# Shaping a minibinder for a SUKH-4 family immunity protein

A surface that mixes oily side chains with charged ones poses a chemical problem: a binder must displace water from both and offer each a suitable neighbour in return. Here that surface belongs to a SUKH-4 family immunity protein from Streptomycetaceae.

Target sequence: MATHEELISLYSEDGVILLDEAASKARGLPDEEAAQLARTGLPTFVDVLFTLKVRGAPRVFSLLPVETGEETVAVFILGGPTDDAALRYFLDLRRGYVVLLAGGPEGSQAEIVNATLADFTEFLYRVSLHKQETAQVPVSVRSSRARELRTRLAARDPLAFAAPDSWWSMIMDALEGPRRPDAA

Starting minibinder, 64 residues with three helices: PSKKEIWEEFKKELKELAKKYGLSKEQQKKFLRQFRVKFDKAKPNKEKLEAFLLFRFFEFRRRN

The predicted pose of the binder on its target:
Amino acid sequence: MATHEELISLYSEDGVILLDEAASKARGLPDEEAAQLARTGLPTFVDVLFTLKVRGAPRVFSLLPVETGEETVAVFILGGPTDDAALRYFLDLRRGYVVLLAGGPEGSQAEIVNATLADFTEFLYRVSLHKQETAQVPVSVRSSRARELRTRLAARDPLAFAAPDSWWSMIMDALEGPRRPDAA
Amino acid sequence: PSKKEIWEEFKKELKELAKKYGLSKEQQKKFLRQFRVKFDKAKPNKEKLEAFLLFRFFEFRRRN
């Protein structure tokens, strides 16, 4: 699992946010998630994968109830893939899932992205590290390393790859590239 | 919006990105062919697919 030291090594100290553990617990975050945010933290920006700077409502780090028809579930807003007001990652505080909510004029769709906040943070870190480490290697090497990365991430959190069009499946497809270099 | 309507909007968005970042017509056609394969298999969700379009566009630039 990514550590705070690993995150600041990649993103810099200013690129990682830590939340106060006691304050998070007082607001209602469970112990595990409050500790994760206080001790490891969260990157503030990962290009086109995650940003704290989202437009509109609900605001980042808001805690709000969501009715599921069977129960009311508290969620904690983490950010979004982009600053788009229609996209939010949130933490489902009852089940521990990280969920992508994609809303639009025709209604909202929700997708479990990761089984835990720690897994979500690990995925952001490992994808960022992959992009940094492969910036100057041949495309075939980048593709093969991306395939190896997918195998490791899927072993860590199989839920993230449960469908071929899941968020992380589509991201890893892009990093791996086409099966044939000119297949597009 | 229908999946066809979303696709047409994404083609327009790609033209804007291509102007901004200097992609040739041949690069745009290659990108669209590659993106279409994944777009066709995905459930229609314009906002999610737009974020994915942006991610793939910048990854395409890194690779090409």

All structures and binding effects described here are computed, and none is measured. Each variant is compared with its parent, the best design up to that point, and every substitution is in the binder.

## Helix 3, the loop before it and the N-terminus

Problem: What does E50→Q do in helix 3?

Solution: It is predicted to be highly advantageous. E50 holds a negative charge near target D84, whereas the similarly sized, neutral glutamine only grazes that residue. Relief of repulsion is the likely benefit, and this variant becomes the parent.

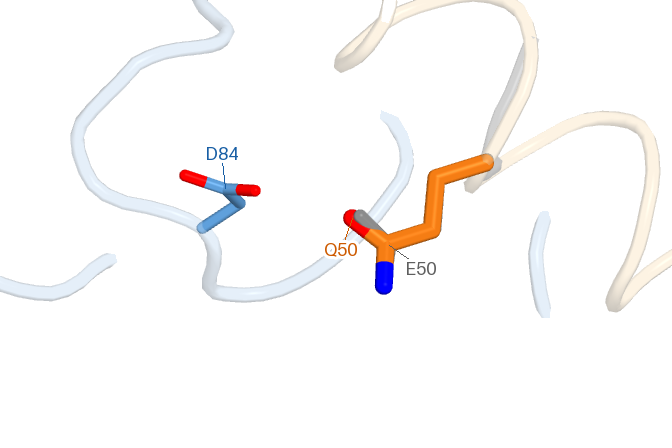
E50→Q beside target D84, with the old side chain gray, the new one orange and target residues blue. Here and below, any dashes link polar atoms that lie close in one sampled model; a bond that most other predictions lack is treated as absent in the text.

Problem: How does A42→G fare in the loop before helix 3?

Solution: The prediction is that it is very damaging. Both residues merely brush target D165, so contacts do not explain the loss. Glycine may leave the loop too flexible, and A42 stays.

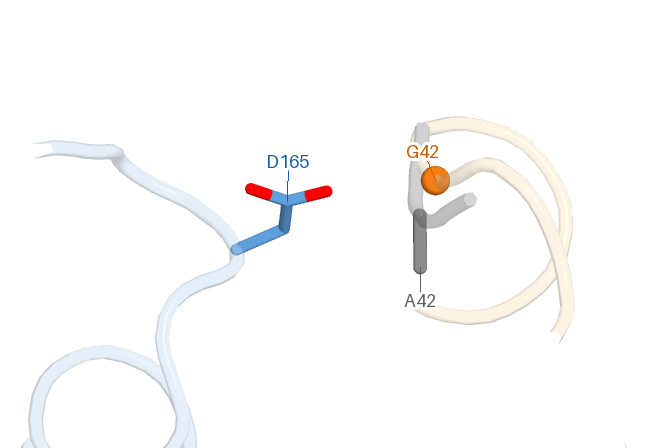
A42→G near target D165.

Problem: What follows from P1→Y at the N-terminus?

Solution: A strongly damaging effect is predicted. P1 hardly reaches target E106, while Y1 makes a backbone hydrogen bond to it, and binder K30 gains contact with target D182. These additions leave the outcome unexplained. The parent keeps proline.

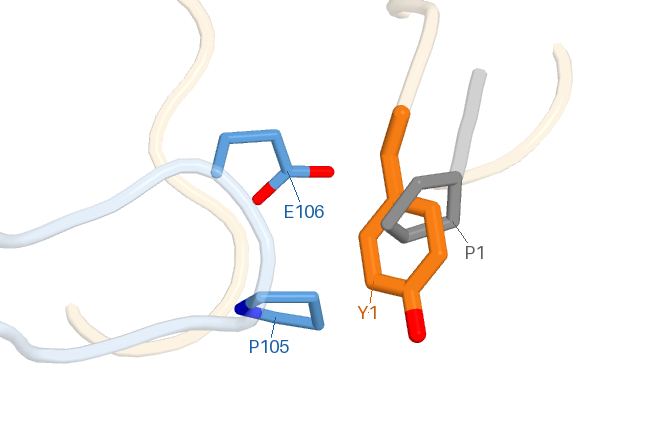
P1→Y with target P105 and E106.

## Helix 2 and the adjoining loop

Problem: Does K38→H in helix 2 make a difference?

Solution: It is predicted to be tolerated, with little change. K38 lies against target D173 and forms a salt bridge with it; histidine keeps the packing without the bridge. That ion pair appears dispensable, but with no gain, K38 remains.

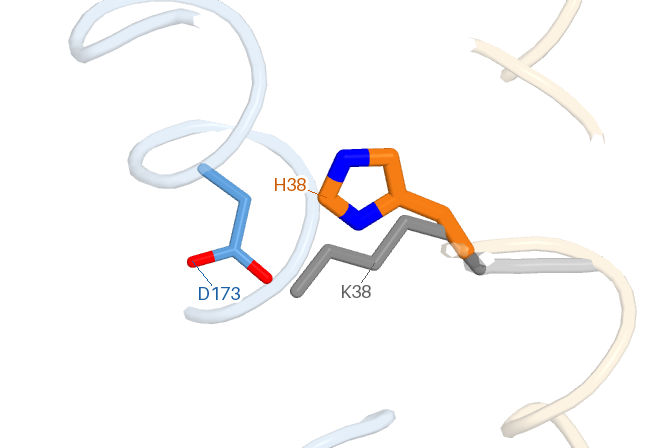
K38→H beside target D173.

Problem: What happens with K43→R in the loop?

Solution: This variant is predicted to be tolerated, level with the parent. Arginine, also positive, reproduces both the backbone hydrogen bond and the salt bridge to target D165. Binder K30 also picks up contact with target D182. The substitution is not carried forward.

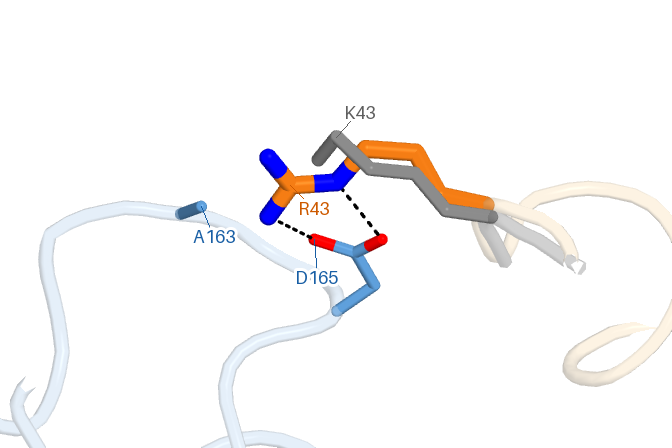
K43→R with target A163 and D165.

Problem: How does the loop respond to N45→S?

Solution: The substitution is predicted to be severely damaging. N45 rests against target Q109 and hydrogen-bonds to it, whereas S45 offers only a backbone hydrogen bond. Binder R62 also loses its bond to the backbone of target K131. Serine may be too short to fit against Q109, and N45 is retained.

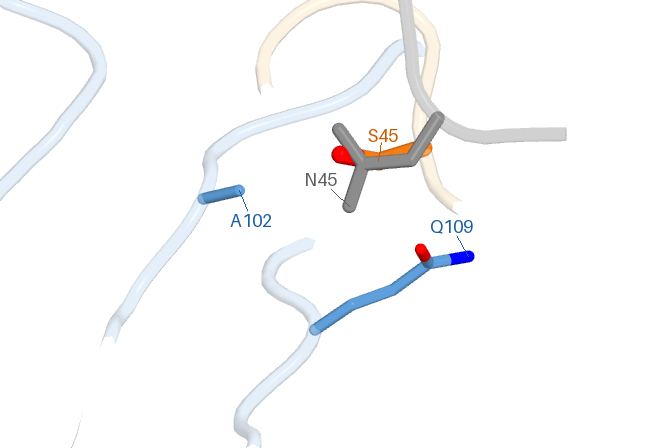
N45→S with target A102 and Q109.

Problem: What about N45→D at the same position?

Solution: This too is predicted to be very damaging. No reliable bound arrangement emerges, so new contacts cannot be read. Aspartate has nearly asparagine's shape, suggesting that a neutral amide suits target Q109 better than a charge does. The parent stands.

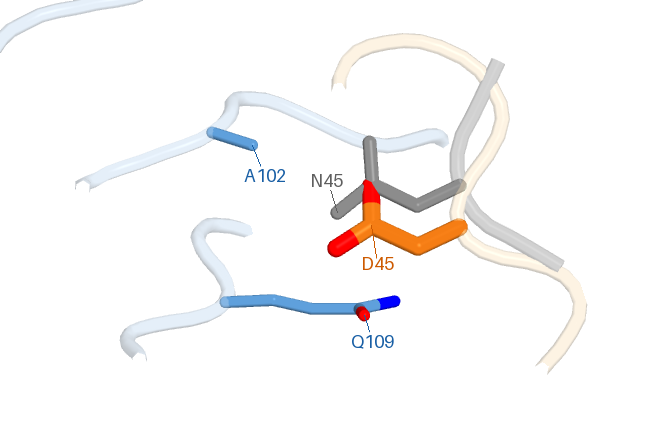
N45→D with target A102 and Q109.

Problem: Where does the loop substitution K43→N leave the design?

Solution: It is predicted to be strongly damaging. The backbone hydrogen bond to target D165 survives, but the salt bridge disappears. Since arginine serves as well as lysine, positive charge is probably what matters here. K43 stays.

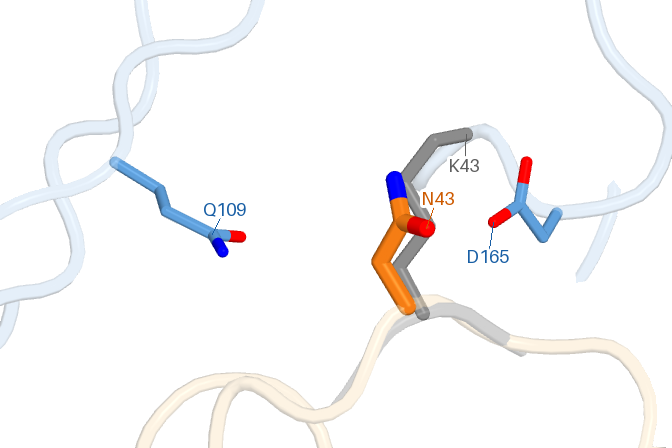
K43→N with target Q109 and D165.

## The three helices and the loop proline

Problem: What is the effect of F10→L in helix 1?

Solution: The change is predicted to be advantageous. Neither residue touches the target consistently, so the contacts give no explanation; leucine may sit better within the binder's own fold. L10 joins Q50 in the parent.

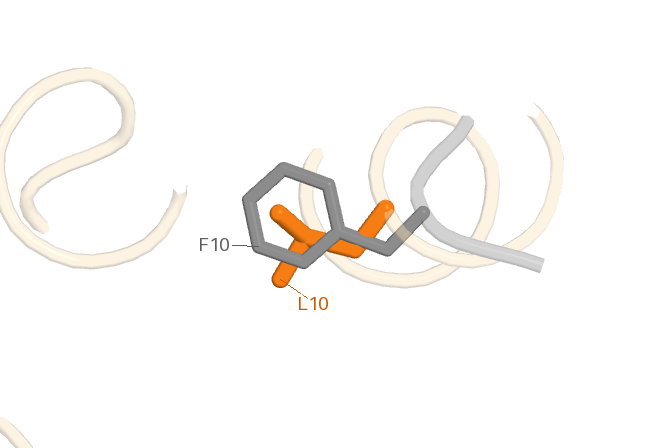
F10→L, with no target residue near enough to draw.

Problem: How does helix 3 take F52→P?

Solution: A severely damaging result is predicted. F52 leans on target M170, while the proline variant cannot be placed on the target with confidence. Proline lacks the backbone NH that a helix uses for hydrogen bonding and probably distorts this one. It is not adopted.

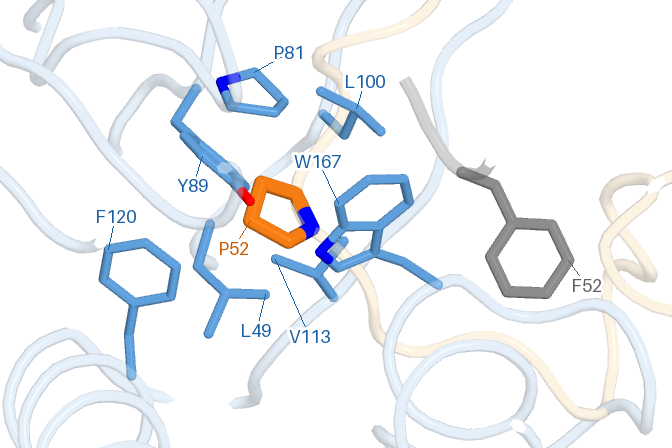
F52→P laid onto the parent's pose, with target residues including L49, L100 and W167.

Problem: What comes of F55→M, one turn further along?

Solution: It is predicted to be highly damaging. The phenylalanine ring spans target V48, L49, I171, A174 and L175. Methionine still meets V48, L49 and I171 but misses A174 and L175, suggesting that this hydrophobic patch needs a broader side chain. F55 remains.

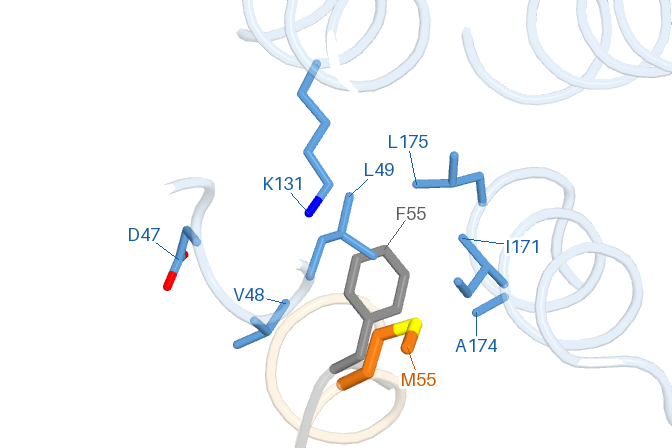
F55→M among target V48, L49, I171, A174 and L175.

Problem: Does K30→N in helix 2 alter the picture?

Solution: It is predicted to be tolerated and essentially neutral. K30 touches target D182 in the parent, while asparagine finds no lasting partner, so that contact seems to contribute little. The parent is unchanged.

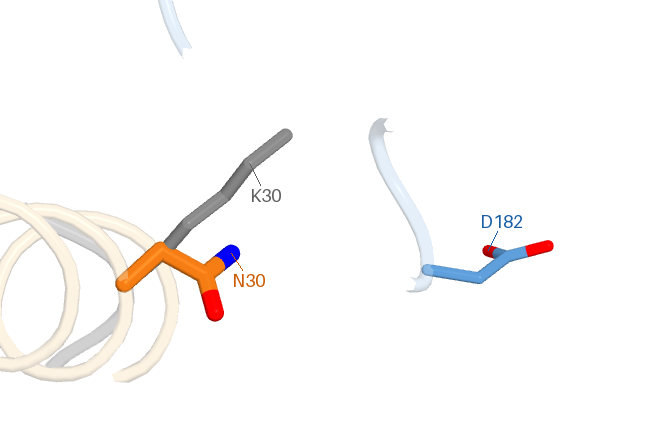
K30→N near target D182.

Problem: What does P44→D do in the loop?

Solution: The predicted effect is very damaging. P44 makes a backbone hydrogen bond to target Q109; aspartate holds no stable contact, and the binder sits differently on the target. Proline's rigidity may set the loop's shape, although the added charge could also matter. P44 is kept.

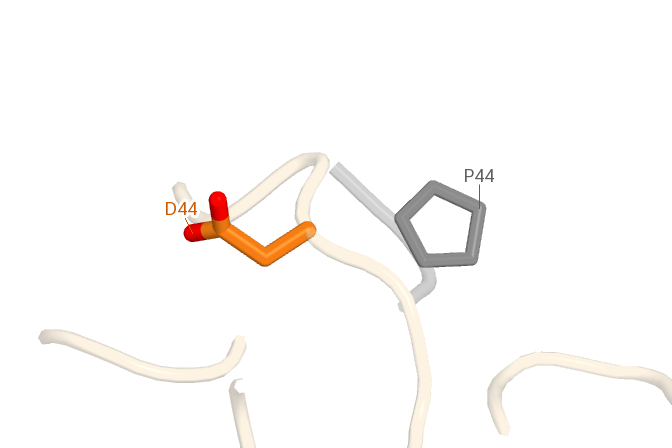
P44→D with the parent laid onto the new pose and no target residue near enough to draw.

## Along the binding face of helix 3

Problem: How does F52→I fare in the middle of the helix?

Solution: It is predicted to be strongly advantageous. Where phenylalanine contacts target M170, isoleucine nestles against W167, M170 and I171. Binder A42 and L49 now also reach target M170, and binder Q34 meets target P178, although binder N45 loses its hydrogen bond to target Q109. The compact, branched side chain plausibly lets the surfaces settle closer. I52 enters the parent.

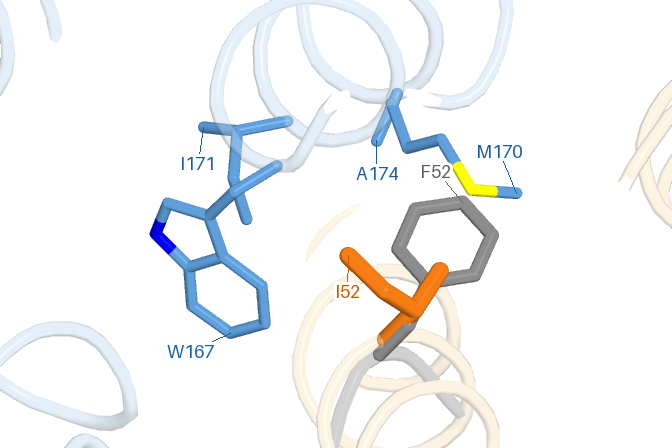
F52→I with target W167, M170, I171 and A174.

Problem: What results from E47→S near the start of the helix?

Solution: The substitution is predicted to be tolerated, without clear gain. E47 lies against target A86 and L87. Serine keeps the L87 contact and hydrogen-bonds to the backbone of target G103, while binder N45 regains its bond to target Q109. Lost packing and new bonds may balance out. E47 stays.

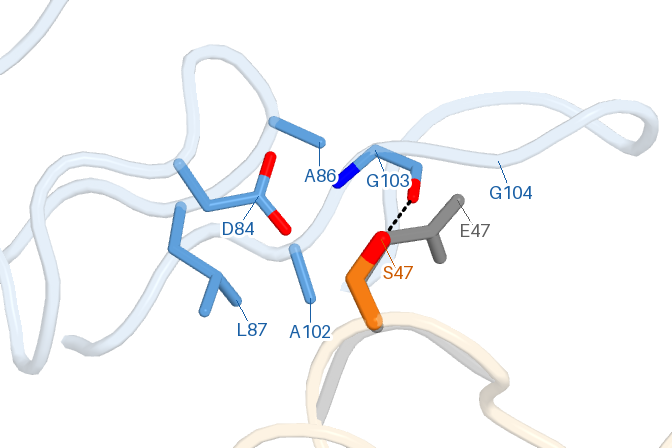
E47→S with target residues including A86, L87 and G103.

Problem: What does R63→K change at the helix's other end?

Solution: Little changes, as it is predicted to be tolerated. Both residues touch target V139 and hydrogen-bond to the backbone of target L175. Lysine trades arginine's bond to target S143 for one to the backbone of target A174, apparently an even exchange. The parent retains R63.

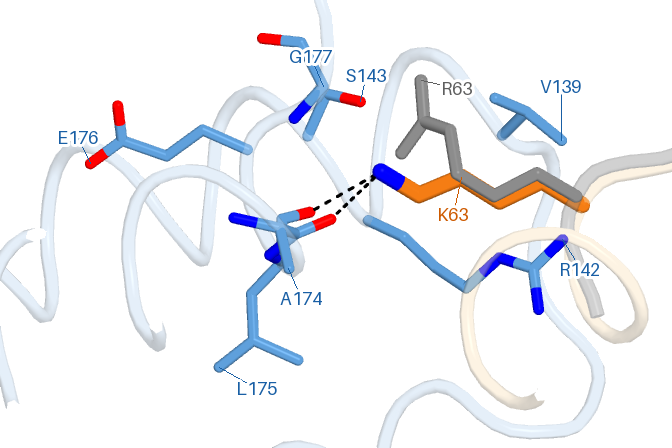
R63→K with target residues including V139, S143, A174 and L175.

## The interface as a whole

The best design carries F10→L + E50→Q + F52→I, a combination predicted to be highly advantageous relative to the start.

Its sequence: PSKKEIWEELKKELKELAKKYGLSKEQQKKFLRQFRVKFDKAKPNKEKLQAILLFRFFEFRRRN

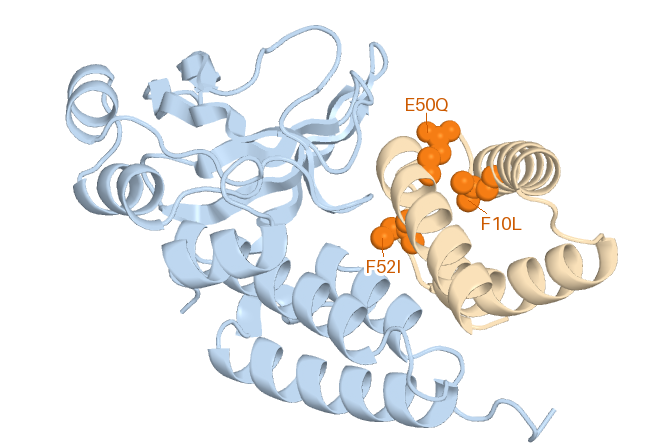
The final complex, with the target pale blue, the binder pale orange and the substituted side chains L10, Q50 and I52 as orange spheres.

The predictions favor a hydrophobic centre on binder helix 3: a compact, branched residue at 52 against target W167, M170 and I171, and a broad aromatic ring at 55 reaching from target V48 to L175. Binder K48 pairs with target E111 and, like A51, lies against target W167, though no variant tests those two positions.

Around that centre, they favor a neutral residue at binder position 50 beside target D84, a positive one at 43 for target D165, and P44 and N45 next to target Q109. Away from the interface, leucine is preferred to phenylalanine at 10. Binder positions 30, 38, 47 and 63 each accept the one alternative tried.

The same predictions argue against acidic residues at binder positions 44, 45 and 50, proline at 52, methionine at 55, glycine at 42, asparagine at 43, serine at 45 and tyrosine at 1.